# Tuning a nanobody against holo-[acyl-carrier-protein] synthase

The target is bacterial holo-[acyl-carrier-protein] synthase.

Target sequence: MIIGIGVDVCDISRWEAAVQRHPGMVRKMLTHTEAVMPARSQAARFAAKEALYKALGGGEGLSWQDCEVVTDGEAVRFELRGSLARRAEELGVRRVHLSLTHDAGVAVAMVVCEG

Starting nanobody, numbered sequentially: QVQLQESGGGLVQAGGSLRLSCAASGRTFSIDVMGWFRQAPGKEREFVAAISWRGGMTNYADSVKGRFTISRDNAKNTVYLQMNSLKPEDTAVYYCAAESILSDDDSDFYWGQGTQVTVSS

All structures and binding effects here are predictions from modelled interfaces, not measurements.

## Trial 1

What does M57Y/I101T do to the starting design, our first parent?

Prediction: Computed binding goes down. In the parent, M57 in the CDR2 loop lies against target K49, Y53, L62, W64 and L84, while I101 in CDR3 meets target W15, A18 and F46. Both replacements add a hydroxyl to largely nonpolar surroundings, a possible cost, but the variant has no reliable pose to inspect.

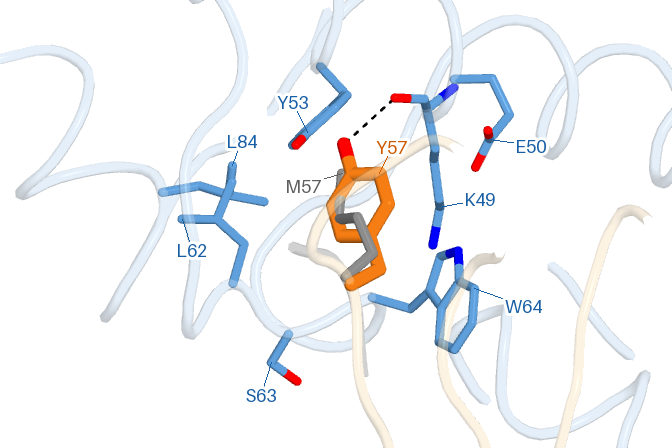
M57Y near target Y53, L62 and W64, with the old side chain gray, the new one orange and target residues blue. Only one of the repeated predictions is pictured each time, with dashes for its possible hydrogen bonds; the text goes by what most predictions agree on, which may be fewer bonds.

## Trial 2

How does G56A, one added methyl group in CDR2, fare?

Prediction: By the model, the variant is less likely to bind. The parent's G56 forms a backbone hydrogen bond with target L62. Alanine may restrict the loop shape this requires, though the variant's placement is uncertain.

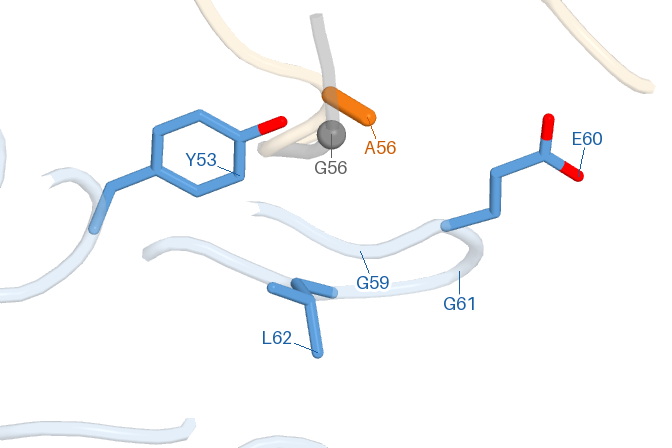
G56A beside target Y53 and G59 through L62.

## Trial 3

What follows from M57F/F109E, which adds a ring to CDR2 and removes one from CDR3?

Prediction: Computed binding goes up, and this becomes the parent. F57 loses methionine's backbone bond to target L62 but keeps its packing partners and adds target S63 and C67. E109 gives up packing against target R21 and H22. Fuller packing at 57 is a plausible cause, but neither replacement is tested alone.

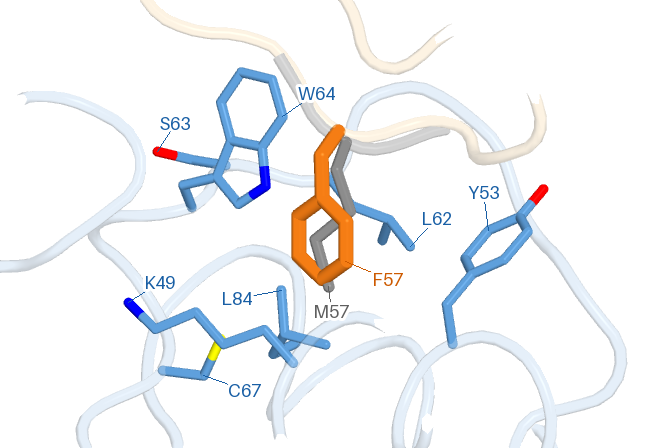
M57F among target Y53, L62, S63, W64 and C67.

## Trial 4

What happens with two smaller side chains, F57L/E99D?

Prediction: Computed binding falls sharply. L57 no longer packs against target S63, C67 or L84. In CDR3, D99 keeps the salt bridge to target R21 and the hydrogen bond to H22, but loses target M25. Thinner packing at either site could be responsible.

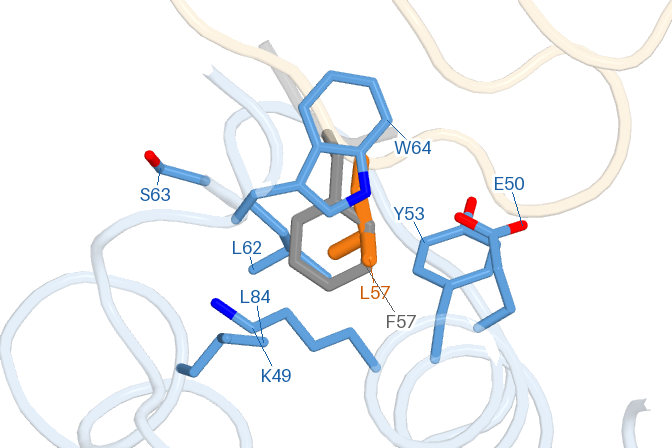
F57L near target Y53, W64 and L84.

## Trial 5

And if tyrosine joins that pair, in F57L/E99D/E109Y?

Prediction: This variant is less likely to bind than the parent, by the model. Y109 rests against target R21 and H22, but L57 again reaches less of the target, and D99 keeps only its salt bridge. Binder G56 also loses its bond to target L62. The new ring apparently cannot offset these losses.

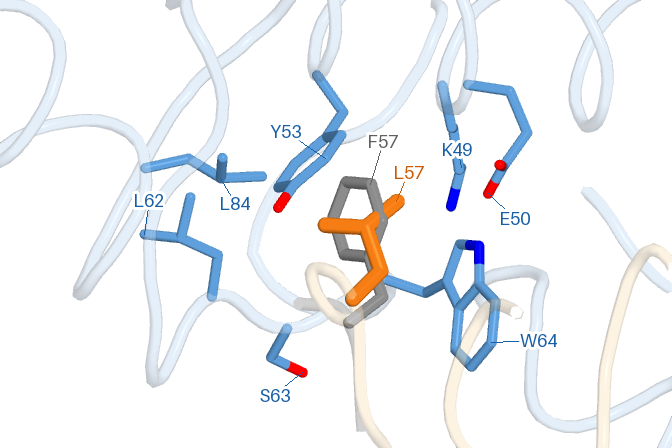
F57L beside target K49, Y53, L62 and W64.

## Trial 6

What does stiffening CDR2 with G56P do?

Prediction: Computed binding drops. P56 touches target Y53, G59, E60 and L62, but glycine's backbone bonds to Y53 and L62 disappear, as does the one between binder T58 and target W64. Proline has a constrained backbone and no amide hydrogen, which probably suits this pairing poorly.

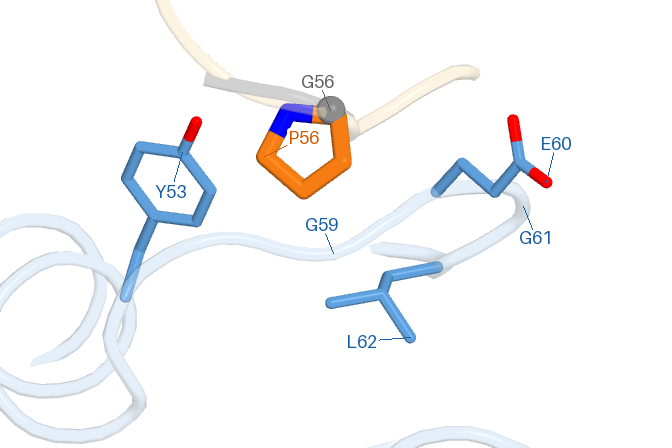
G56P alongside target Y53, G59, E60 and L62.

## Trial 7

How does the parent respond to G56D/E99R/S107L?

Prediction: The model makes binding far less likely and finds no dependable pose. E99R puts a positive charge where glutamate pairs with target R21, suggesting repulsion. G56D may also disturb the CDR2 backbone, while S107 only grazes R21 in the parent. Their effects cannot be separated.

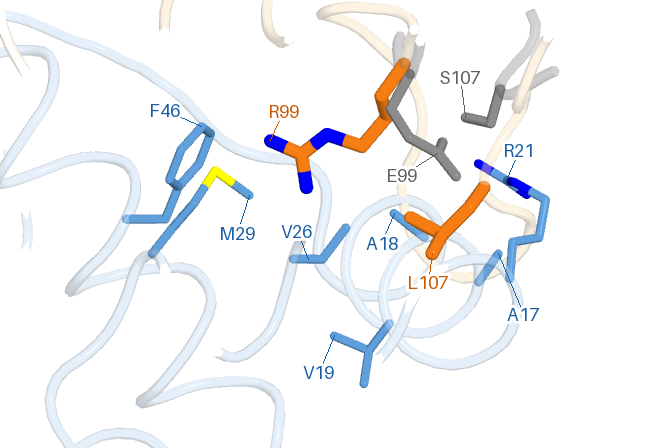
E99R/S107L laid onto the parent's pose, near target A18 and R21.

## Trial 8

What about F57I on its own?

Prediction: Computed binding goes down steeply. Isoleucine loses the ring's contacts with target K49, C67 and L84, and binder G56 and T58 lose backbone bonds to the target. A short side chain that branches near the backbone seems both to underfill this site and to unsettle its neighbors.

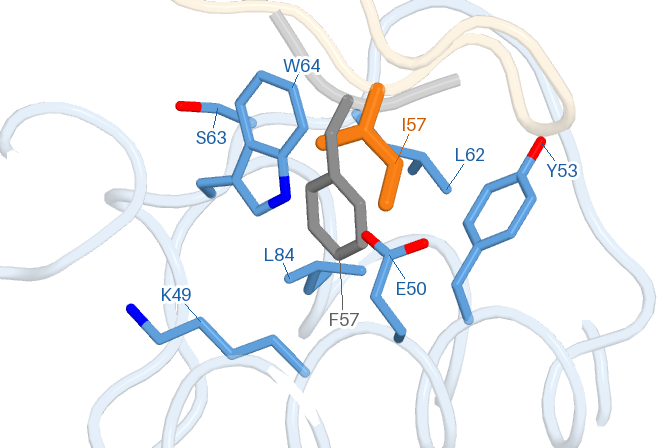
F57I among target K49, Y53, W64 and L84.

## Trial 9

What if phenylalanine moves between loops, through F57L/E109F?

Prediction: Binding becomes much less likely, by the model. F109 regains packing against target R21 and H22, and binder D108 pairs with R21, but L57 loses target K49, S63 and C67. Together with F57I, this suggests the ring matters more at 57.

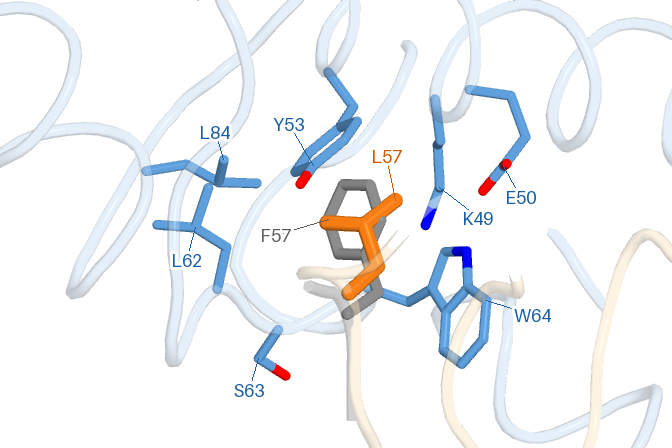
F57L with target Y53, L62, W64 and L84.

## Trial 10

Where does the more polar pair F57Y/I101D lead?

Prediction: Computed binding goes down. Y57 keeps most of the ring's contacts and hydrogen-bonds to the backbone of target K49. D101, however, leaves target W15, A18 and F46 and merely brushes R14. A charge at that hydrophobic patch is the likelier cost, though it is not isolated.

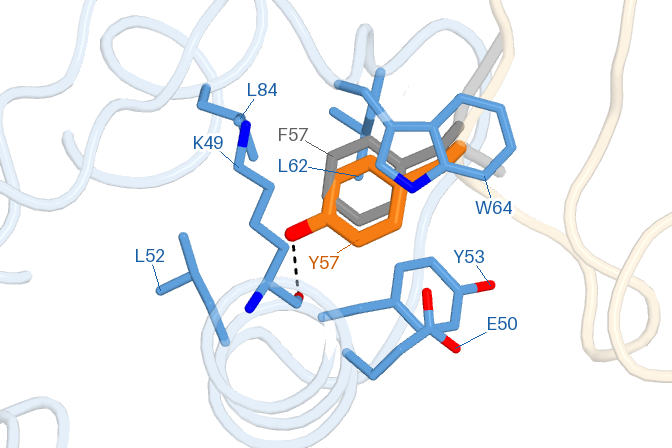
F57Y near target K49, Y53 and W64.

## Trial 11

What comes of rewriting part of CDR3 with S100I/I101L/L102S?

Prediction: By the model, this design is more likely to bind, and it becomes the parent. L101 keeps target W15 and F46, trades A18 for R14, and pairs its backbone with target D11. I100 gains a backbone bond to R14, while S102 keeps one but sheds packing on target C10 and F46. Elsewhere, binder D62 forms a salt bridge with target K28. The added polar contacts may outweigh the lost packing.

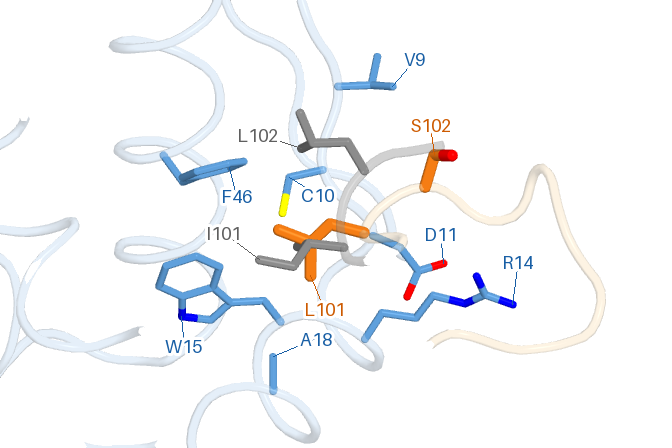
I101L/L102S beside target D11, R14, W15 and F46.

## Trial 12

How does G55M/N59D/L101H/S103Y, spanning CDR2 and CDR3, turn out?

Prediction: Computed binding drops a long way, with no trustworthy pose. In the parent, N59 hydrogen-bonds to the backbone of target K28 and L101 covers target W15 and F46, while G55 and S103 make little contact. Disrupting the first two could explain the drop, as could added bulk at the others.

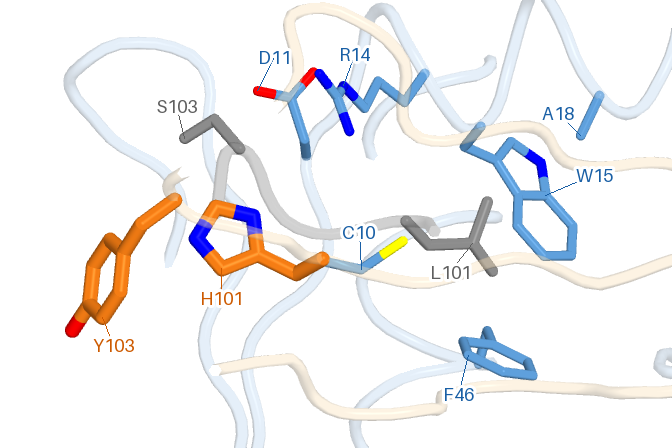
L101H/S103Y laid onto the parent's pose, near target D11, R14 and W15.

## Trial 13

What is the effect of R54Y/L101Q/S103E?

Prediction: The variant is far less likely to bind, by the model, and cannot be placed reliably. R54Y removes a positive charge near target K54, but Q101 brings a polar group to target W15 and F46, and E103 may repel target D11. These explanations remain tentative.

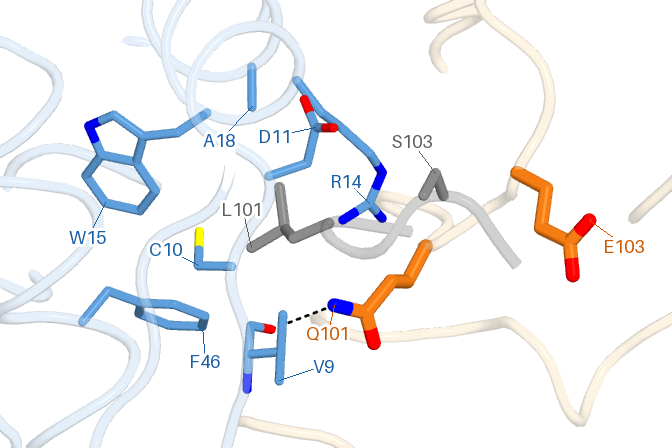
L101Q/S103E near target D11, W15 and F46.

## Trial 14

What happens when E99L exchanges an acid for a hydrophobic side chain?

Prediction: Computed binding rises, and E99L joins the parent. Leucine gives up the salt bridge to target R21 and the hydrogen bond to H22, keeping only the packing on target M25. The contacts alone do not explain the gain. Perhaps leucine is less costly to shield from water than a carboxylate.

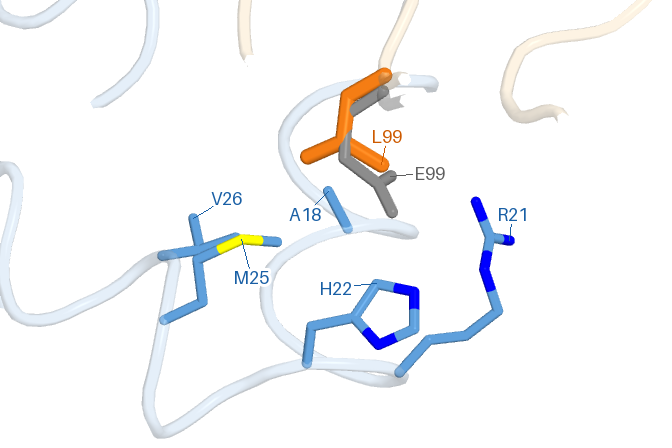
E99L beside target R21, H22 and M25.

## Trial 15

How does V33A/G55L/D105G, one replacement per CDR, compare?

Prediction: Computed binding is about unchanged, so the parent stays. The pose shifts, and L55 gains packing against target K49, E50, Y53 and W64. A33 loses valine's packing on target M29 and F46, while G105 retains a backbone bond to target R14. Gains and losses may cancel.

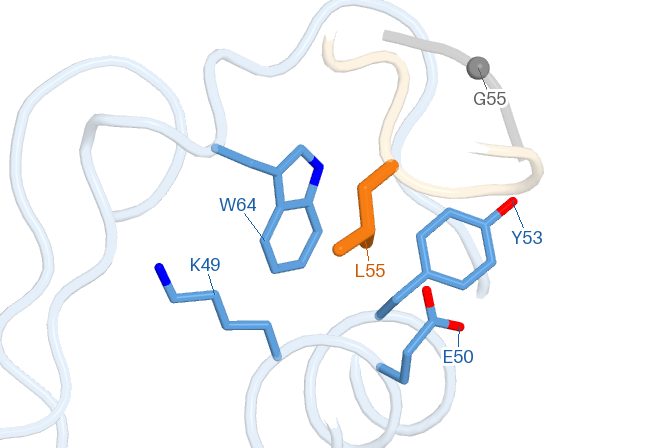
G55L near target K49, E50, Y53 and W64, with the parent laid onto the new pose.

## Trial 16

What does M34V/R54D/D104S/S107K do as it rearranges the loops' charges?

Prediction: Computed binding goes up, giving a new parent. D54 removes the like-charge pairing with target K54. S104 gains a backbone bond to target R14 as K107 loses one, and binder S103 now bonds to target D11. Position 34 makes no lasting contact either way. Reduced repulsion may help, but no single replacement can take the credit.

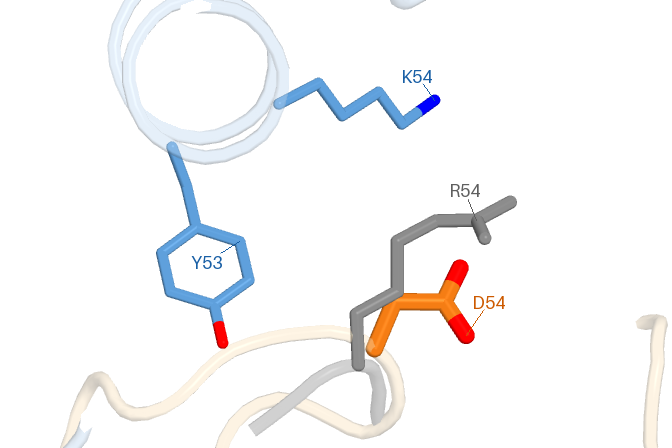
R54D beside target Y53 and K54.

## Trial 17

What should we expect from I51A/S52M/L99V/E109Y?

Prediction: The model rates binding as much less likely. The parent's E109 by now forms a salt bridge with target R21 and a hydrogen bond with H22, and tyrosine loses both. V99 scarcely reaches target M25, and A51 sits clear of the target. M52 adds target M29 and E50, but binder G56 and T58 lose their backbone bonds to target L62. Any of these losses could contribute.

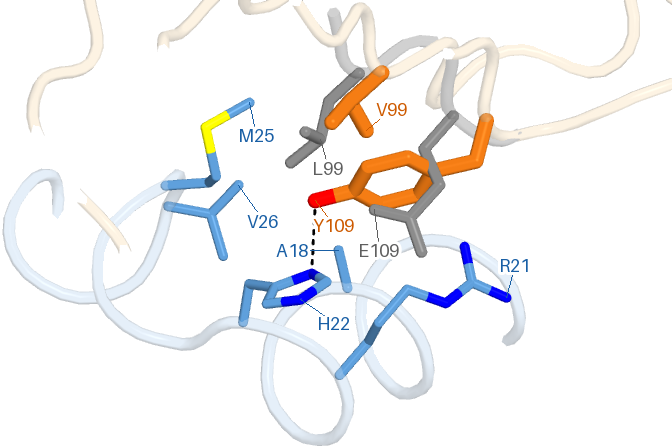
L99V/E109Y near target R21, H22 and M25.

## Trial 18

How does A50G/K107F/E109R fare?

Prediction: Computed binding goes down greatly, and no convincing pose emerges. A50G removes a methyl group that touches target M25, and K107F adds bulk near target R14. E109R reverses the charge facing target R21, making repulsion a plausible contributor.

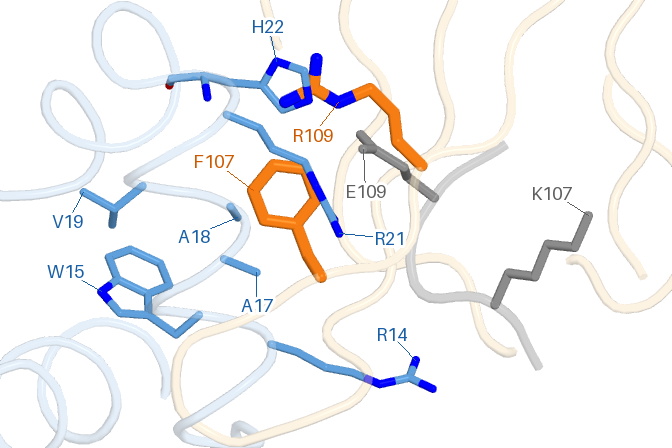
K107F/E109R laid onto the parent's pose, near target R14, R21 and H22.

## What this target wants

The best design comes from trial 16 and carries M34V/R54D/M57F/E99L/S100I/I101L/L102S/D104S/S107K/F109E. Its computed binding is far above that of the start, and its interface is modelled with confidence.

Final sequence: QVQLQESGGGLVQAGGSLRLSCAASGRTFSIDVVGWFRQAPGKEREFVAAISWDGGFTNYADSVKGRFTISRDNAKNTVYLQMNSLKPEDTAVYYCAALILSSSDDKDEYWGQGTQVTVSS

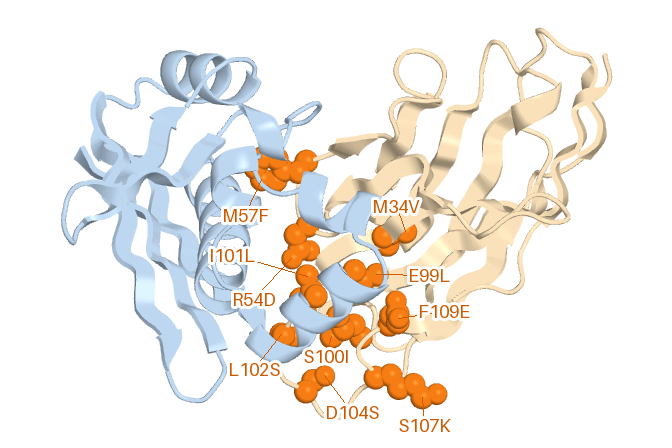
The final complex, with the target pale blue, the binder pale orange and side chains that differ from the start as orange spheres.

In CDR2, the predictions favor phenylalanine at 57, against target Y53, L62, W64 and L84. They also favor glycine at 56, which joins binder T58 in backbone pairing with target L62. Framework residues F37, F47 and W111, never varied, cover the target surface around H22 and M25.

In CDR3, they favor leucine at 99 against target M25 and, less directly, a hydrophobic residue at 101 against target W15 and F46. The surrounding loop hydrogen-bonds to target D11 and R14, largely through its backbone, while binder D108 and E109 pair with target R21.

The predictions argue against alanine or proline at 56 and isoleucine at 57. On the weaker evidence of combined replacements, they also disfavor leucine at 57, polar side chains at 101 and arginine facing target R21.